# Side-chain changes at a nanobody interface with ClpS

ClpS is a bacterial adapter protein that delivers substrates to the ATP-dependent Clp protease. The site considered here comprised a loop, an adjoining helical face and the pocket between them.

Target sequence: MANLNDWLNLEPLAEDQTRRAVKPPSLYSVILNNDDYTPMEFVIEVLQTFFAYDIERATQLMLTVHYKGKAVCGVFTAEVAETKVALINRYARDNEHPLLCTLEKA

Starting nanobody (VHH) sequence: QVQLVESGGGLVQPGGSLRLSCAASGFTFSSYLMIWVRQAPGKGPEWIAYIYGSVPEFRDDSTKGRFTISRDNAKNTLYLQMTSLKPEDTALYYCARNSRLRREPDYRGPGTQVTVSS

Modelled complex:
Amino acid sequence: MANLNDWLNLEPLAEDQTRRAVKPPSLYSVILNNDDYTPMEFVIEVLQTFFAYDIERATQLMLTVHYKGKAVCGVFTAEVAETKVALINRYARDNEHPLLCTLEKA
Amino acid sequence: QVQLVESGGGLVQPGGSLRLSCAASGFTFSSYLMIWVRQAPGKGPEWIAYIYGSVPEFRDDSTKGRFTISRDNAKNTLYLQMTSLKPEDTALYYCARNSRLRREPDYRGPGTQVTVSS
């Protein structure tokens, strides 16, 4: 039966040695990349559907892809970023567009 | 057939104002990104501003405070309002269109000359 005094008096070696310093989870940027064929309207639709941007912000990000070659659409944990990338790429291919979504360690 | 026809250029003194128009026909104007580009003597082309839907952008701050881009989809017309004109604004000004992510515009007009005499 452990009590508060037992916890305070534990030797460091007797404490839970499995607890390591917790590093923050790595974050990943979800990126849309430019191409020659995808319609601007489709990119806006993707941004609104998968990132919940309003029309004005989605348009600004689409124009960033167009003029800068790529845009960061959001930053997420690895599992969320991977899921977003997979869903967006499938959606683009189902609509017959070459739009490429990638991830990059933030 | 696609046409873009610019007008409103001319000779103006420094500090003056001009309103450029780009009349579009032969396509669904409201569905296109519209771009103003200028080309000064002896220099390459330089985009100034573009507008998609109601969202405008300018390439840099040197023109943003002096120029305004707008469009009237009912009239199929793109505008560039220029104020506080300087000799370095002397150039051929033309409009262009695009609807795909491709950087190169798919059509551009012949342009209208703006000359700002010092």

Residues were numbered sequentially along each chain, without an antibody numbering scheme. The target loop ran from Asn34 to Pro39, and the helical face included Met40, Ile44, Thr59, Met62, Leu63, His66 and Tyr67. All structures were computed, and every statement about binding came from prediction rather than measurement. Each trial was built on and compared with the working design, the best variant up to that point.

## CDR3 and the neighbouring CDR2

Trial 1 combined p.Leu101Arg and p.Arg103Lys in CDR3. Binder Leu101 had filled the pocket lined by target Asn34, Asp35, Thr38, Val43, Met62, Val65 and His66, while binder Arg103 had only grazed the rim near target Tyr67. The variant ranked far worse than the start and was dropped. It could not be placed reliably, plausibly because a long, charged side chain suited the partly nonpolar pocket poorly.

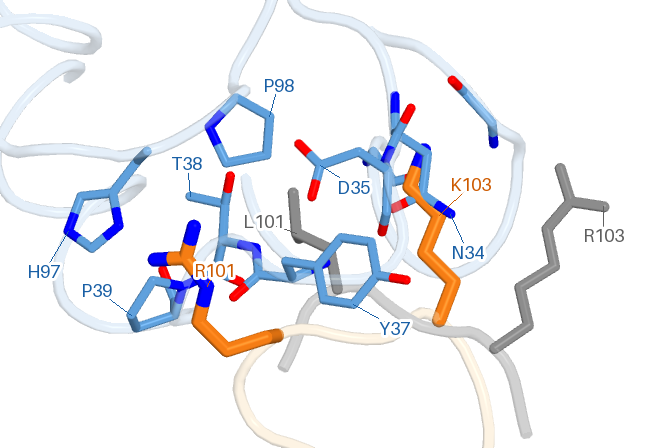
Changes p.Leu101Arg and p.Arg103Lys overlaid on the earlier pose, with old side chains gray, new ones orange and target residues, including Asn34, Asp35 and Val65, blue. These views use one predicted model apiece and draw its polar contacts as dashes; some don't hold up in repeat predictions, and the text doesn't count them.

Trial 2 paired p.Val55Gln in CDR2 with p.Leu101Trp in the pocket. Binder Val55 had rested against target Thr59, Gln60 and Leu63. The pair was predicted to destabilize the complex greatly. No dependable binding geometry emerged; the indole may have been too large for the pocket, although the glutamine could also have contributed.

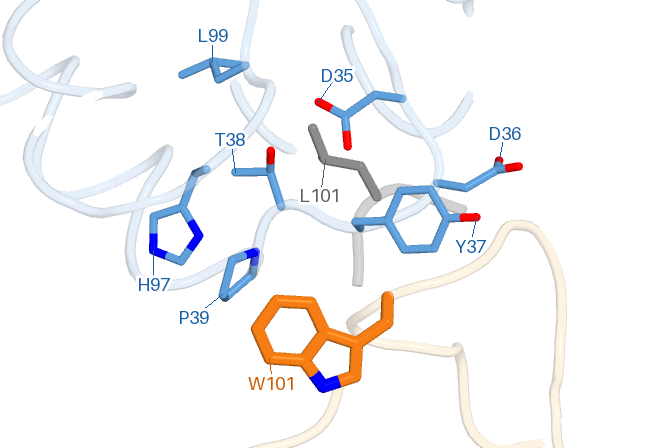
Change p.Leu101Trp overlaid on the earlier pose, with target Asp35, Tyr37 and Thr38.

Trial 3 introduced p.Ser99Gly and p.Arg100Thr in CDR3. Binder Ser99 had shared a backbone hydrogen bond with target Met40, and binder Arg100 had lain against target Tyr37 and Pro39, bonding to the former's backbone. The variant ranked better and became the working design. Gly99 kept the backbone bond, while Thr100 hydrogen-bonded to the backbone of target Asp36 and contacted target Tyr37, Thr38 and Pro39. Binder Ser31 also gained a hydrogen bond to target Glu41. The smaller residues may have let the two loops fit more closely, though neither change was tested alone.

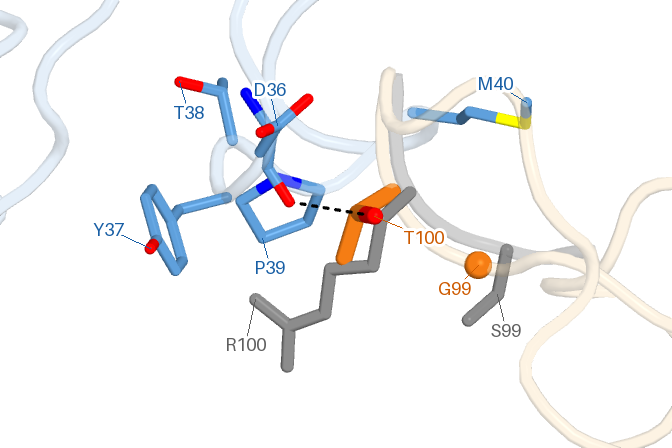
Changes p.Arg100Thr and p.Ser99Gly beside target Asp36 through Met40.

Trial 4 made p.Ser54Arg in CDR2 and p.Arg103Tyr in CDR3. The serine had lacked a steady partner, and the arginine had only brushed target His66 and Tyr67. Together the changes were predicted to stabilize the complex, and both were carried forward. Binder Tyr103 settled against target Tyr67, whereas binder Arg54 scarcely reached target Glu56. Contact between the aromatic rings seemed the likelier explanation.

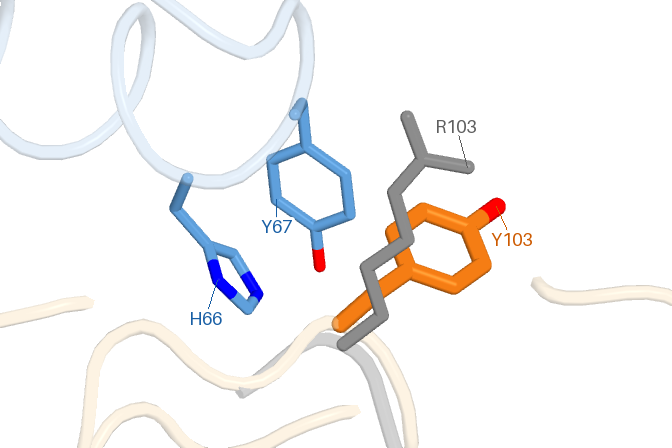
Change p.Arg103Tyr with target His66 and Tyr67.

## The helical face and the pocket

Trial 5 tested p.Ile35Met in CDR1 with p.Tyr52Leu in CDR2. Binder Ile35 had made marginal contact with target Tyr67, while binder Tyr52 had covered target Met40, Ile44, Thr59 and Met62. This variant ranked far worse. Its position on the target was uncertain, but leucine might have covered that largely hydrophobic patch less fully than a broad ring.

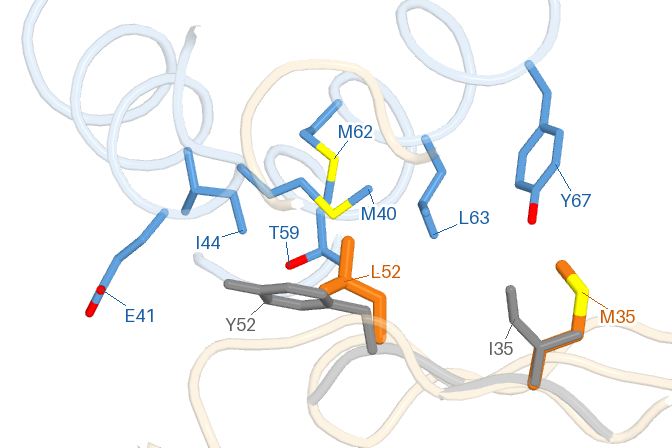
Changes p.Tyr52Leu and p.Ile35Met overlaid on the earlier pose, with target Met40, Ile44, Met62 and Tyr67.

In trial 6, p.Leu33Thr in CDR1 accompanied p.Leu101Val in the pocket. Binder Leu33 had leaned on target Met40, Leu63 and Tyr67. A large destabilization was predicted, and the model gave no trustworthy arrangement. Both replacements were shorter and branched near the backbone, so they probably supplied less nonpolar contact.

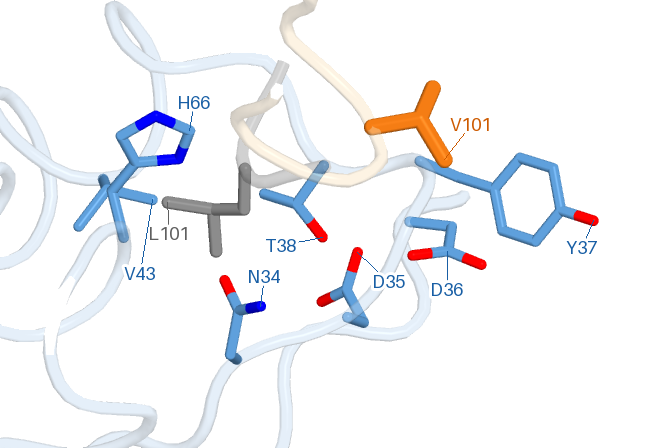
Change p.Leu101Val overlaid on the earlier pose, with target Asn34, Thr38, Val43 and His66.

Trial 7 brought together p.Asn98Leu and p.Tyr103His in CDR3. Binder Asn98 had touched target Met40 and hydrogen-bonded to target His66, and the tyrosine had rested on target Tyr67. The result ranked far worse, with no reliable contacts to inspect. Leucine could not have made a side-chain hydrogen bond, and histidine offered a smaller, more polar ring; either might have mattered.

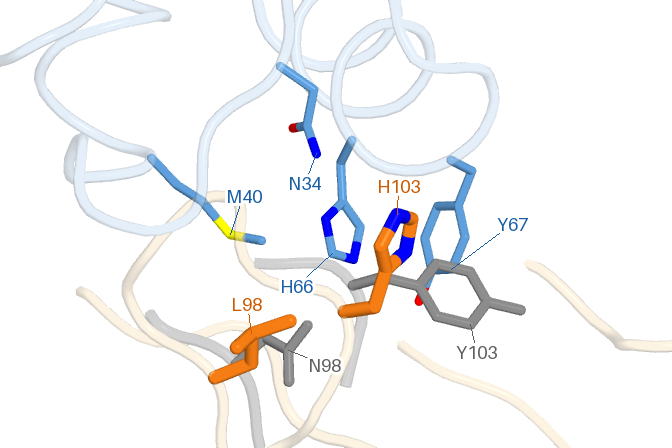
Changes p.Tyr103His and p.Asn98Leu with target Met40, His66 and Tyr67.

Trial 8 applied p.Tyr52Phe and p.Leu101Val to the ring on the helical face and the leucine in the pocket. The changes were predicted to destabilize the complex strongly. Binder Phe52 kept the tyrosine's partners, but binder Val101 lost target Val43, Met62 and Val65, among other contacts, while gaining target Met40. Binder Leu33 and Val55 also lost contacts. An underfilled pocket was the likelier cause, although the missing hydroxyl was not tested separately.

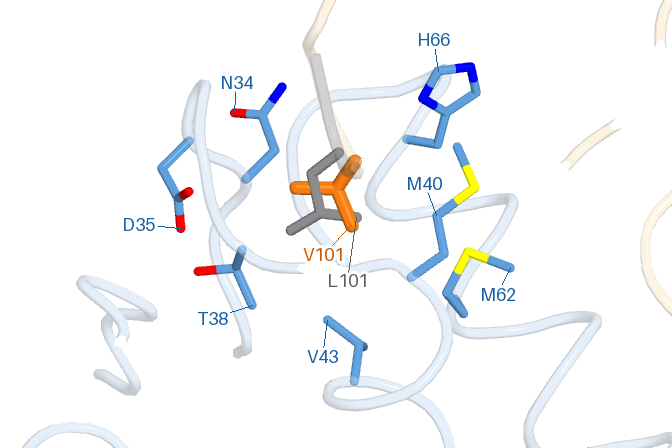
Change p.Leu101Val with target Asn34, Met40, Val43 and Met62.

Trial 9 combined p.Leu33His with p.Tyr103Arg. Both original residues had contacted target Tyr67, and the leucine had also met target Met40 and Leu63. The variant ranked far worse and had no well-defined placement. A polar imidazole probably suited the nonpolar patch poorly, on top of the lost aromatic contact at binder position 103.

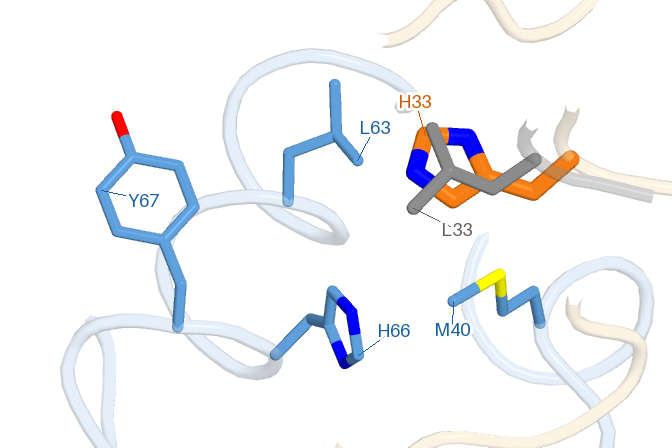
Change p.Leu33His with target Met40, Leu63, His66 and Tyr67.

Trial 10 altered adjacent CDR3 residues through p.Leu101Phe and p.Arg102Tyr. Next to the pocket leucine, binder Arg102 had touched target Asp36 and used its backbone to bond with target Asp35 and His66. The prediction was a much less stable complex, of uncertain geometry. A rigid ring may have crowded the pocket and displaced the neighbouring backbone bonds.

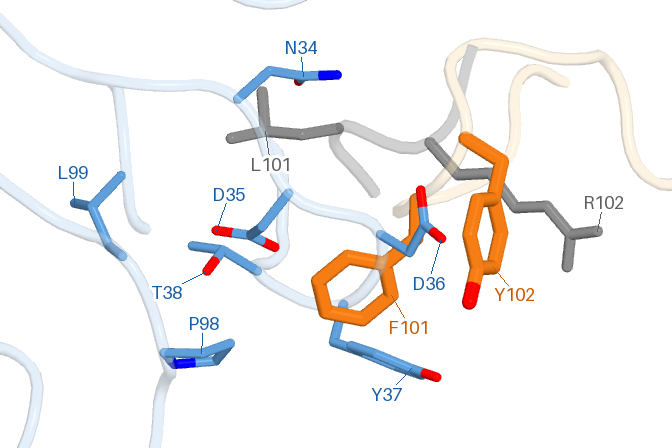
Changes p.Leu101Phe and p.Arg102Tyr overlaid on the earlier pose, with target Asn34 through Thr38.

## The rim and the target loop

Trial 11 paired p.Phe58Glu in CDR2 with p.Tyr103Arg. The phenylalanine had made no lasting target contact, whereas the tyrosine had lain against target Tyr67. This pair ranked worse. Binder Glu58 found no steady partner, and binder Arg103 only skimmed target Asn34, His66 and Tyr67. Binder Trp47 gained contact with target Tyr67, while binder Leu33 lost target Leu63. The result was consistent with a useful role for the tyrosine, though an indirect effect of the glutamate remained possible.

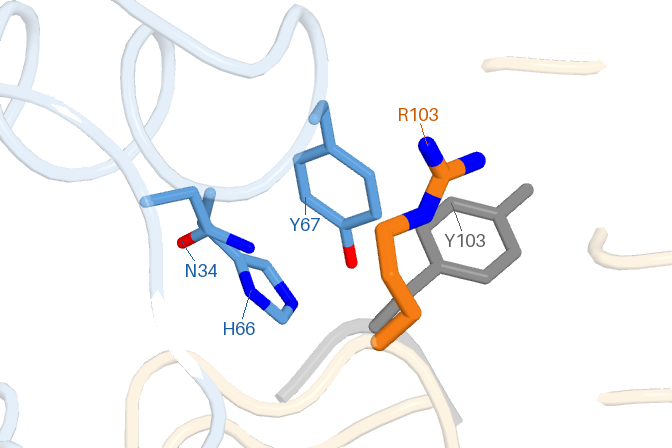
Change p.Tyr103Arg with target Asn34, His66 and Tyr67.

Trial 12 repeated p.Tyr103Arg alongside p.Asn98Thr, replacing the asparagine that had bridged target Met40 and His66. The variant ranked far worse. Both new residues made only glancing contacts, the asparagine's hydrogen bond was gone, and binder Leu33 and Val55 lost partners. Because the decline exceeded that in trial 11, the asparagine appeared to matter in its own right.

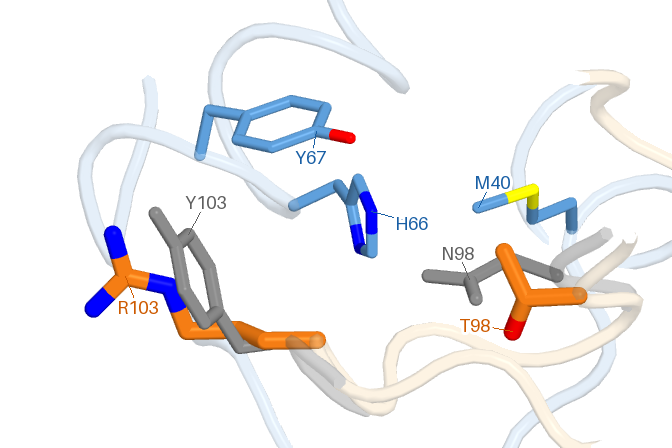
Changes p.Tyr103Arg and p.Asn98Thr with target Met40, His66 and Tyr67.

Trial 13 made p.Tyr52Thr and p.Leu101Asn. The old side chains had both reached target Met62, from the helical face and the pocket respectively. These changes were predicted to destabilize the complex severely, and no credible placement was found. Small polar residues presumably gave up hydrophobic contact at both sites, even though asparagine resembled leucine in shape.

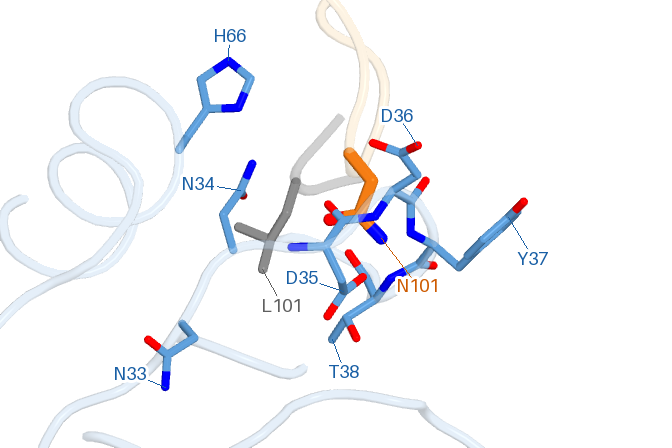
Change p.Leu101Asn overlaid on the earlier pose, with target Asn34, Asp35, Thr38 and His66.

Trial 14 introduced p.Gly99Ser and p.Thr100Glu. The glycine had bonded to the backbone of target Met40, and the threonine had followed the target loop from Asp36 to Pro39. The variant ranked far worse and could not be positioned with confidence. Serine had been accommodated in the starting design, so suspicion fell mainly on the glutamate, whose charge may have been repelled by target Asp35 and Asp36.

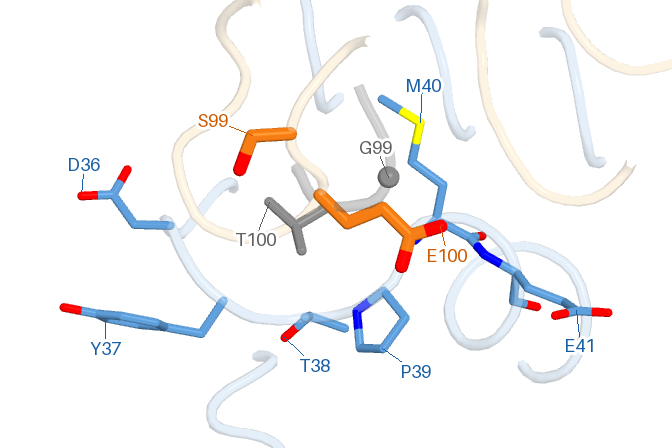
Changes p.Thr100Glu and p.Gly99Ser overlaid on the earlier pose, with target Asp36 through Glu41.

## CDR2 and the central contacts

Trial 15 combined p.Arg54Ser and p.Pro56Ser in CDR2. Binder Arg54 had just reached target Glu56, and binder Pro56 had lacked a persistent partner. The variant ranked far better and became the working design. Neither serine contacted the target steadily, so the contacts did not explain the gain. Removing proline might have relaxed the CDR2 backbone, but that change was not isolated.

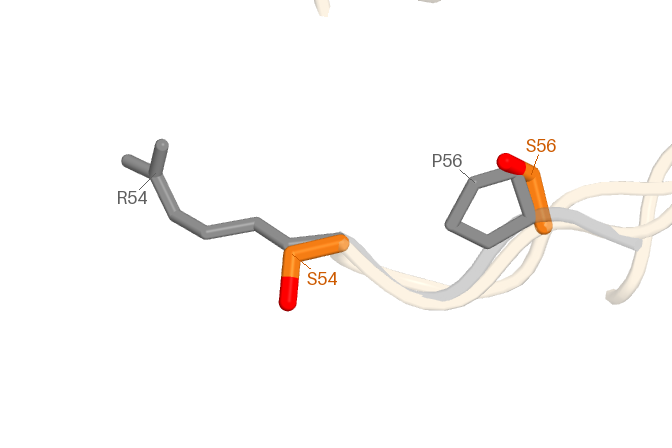
Changes p.Arg54Ser and p.Pro56Ser, with no target residue near enough to be drawn.

Trial 16 tested p.Tyr50Val in CDR2 with p.Arg102Ser. Binder Tyr50 had spanned target Leu63 and Tyr67, and the arginine had engaged target Asp35, Asp36 and His66. The pair was predicted to destabilize the complex. Val50 retained only target Tyr67, while Ser102 kept the aspartate contacts but lost the backbone bond to target His66. Binder Leu33 lost contacts too, and binder Thr100 lost its hydrogen bond. The shorter side chains may have supported their neighbours less well.

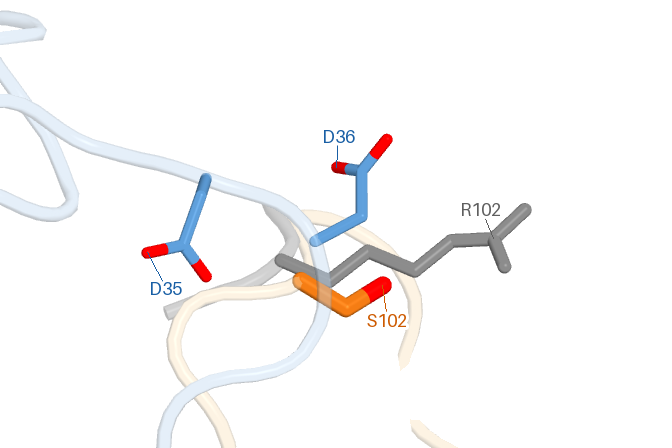
Change p.Arg102Ser with target Asp35 and Asp36.

In trial 17, p.Leu33Tyr and p.Leu101Gly replaced the leucine lying on target Met40, Leu63 and Tyr67 and the leucine in the pocket. The variant ranked far worse, and its binding geometry was unresolved. Glycine would have left the pocket empty, and tyrosine may have crowded the helical face.

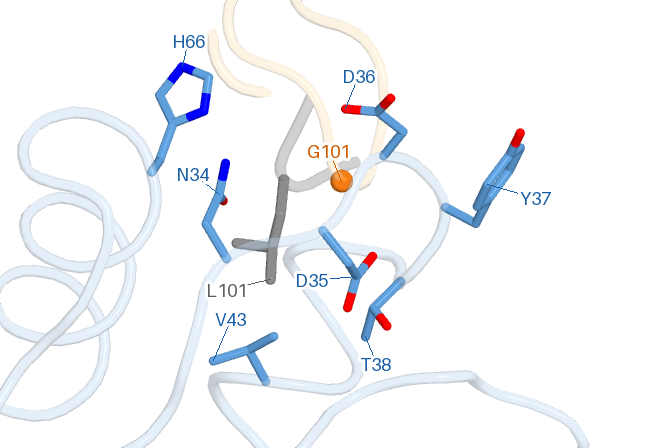
Change p.Leu101Gly overlaid on the earlier pose, with target Asn34, Thr38, Val43 and His66.

Trial 18 paired p.Val55Thr with p.Thr100Phe. The valine had contacted target Glu56, Thr59, Gln60 and Leu63, and the threonine had lain along the target loop, bonded to the Asp36 backbone. A large destabilization was predicted. Binder Thr55 kept only target Leu63, which binder Leu33 lost, and binder Phe100 touched target Tyr37 and Pro39 without the hydrogen bond. Added polarity on the helix and added bulk on the loop could each have contributed.

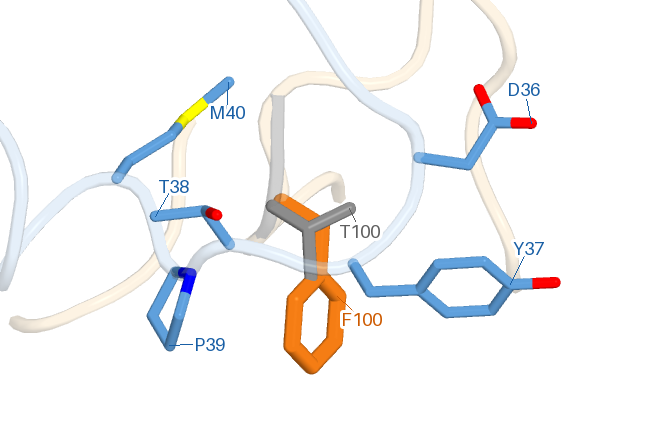
Change p.Thr100Phe with target Asp36 through Met40.

## The interface as a whole

The design from trial 15 was the best overall and ranked far better than the start, with a confidently predicted interface. It carried p.Pro56Ser, p.Ser99Gly, p.Arg100Thr and p.Arg103Tyr, binder position 54 having returned to serine.

Final sequence: QVQLVESGGGLVQPGGSLRLSCAASGFTFSSYLMIWVRQAPGKGPEWIAYIYGSVSEFRDDSTKGRFTISRDNAKNTLYLQMTSLKPEDTALYYCARNGTLRYEPDYRGPGTQVTVSS

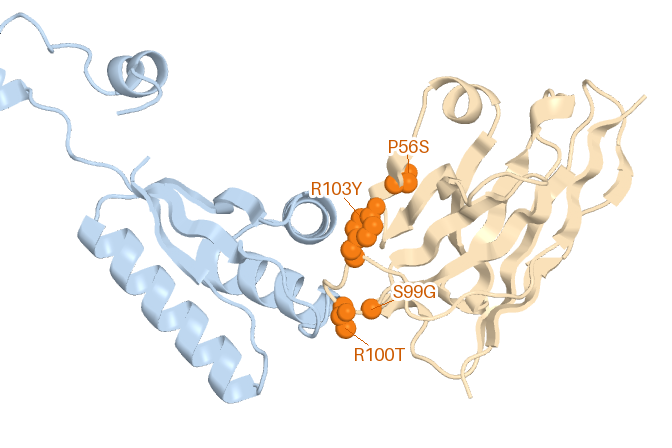
The whole final complex, with the target pale blue, the binder pale orange and side chains that differ from the start as orange spheres.

The predictions favored leucine at binder position 101, filling the pocket while the surrounding CDR3 backbone hydrogen-bonded to the target. Every variant with a larger, smaller or polar residue there ranked far worse, although each also carried another change. Along the target loop, compact binder Gly99 and Thr100 were preferred as a pair, with Arg102 retained. Near target His66 and Tyr67, the preference was for a hydrogen-bonding Asn98 and an aromatic Tyr103 in the binder.

On the helical face, the predictions favored nonpolar binder Leu33 and Val55 with aromatic Tyr50 and Tyr52. Serines at binder positions 54 and 56 were favored together despite making no steady contact. As far as paired changes could show, the things to avoid were a poorly fitting pocket residue, an acidic or bulky aromatic residue at binder position 100, and smaller or more polar side chains against the target's hydrophobic face.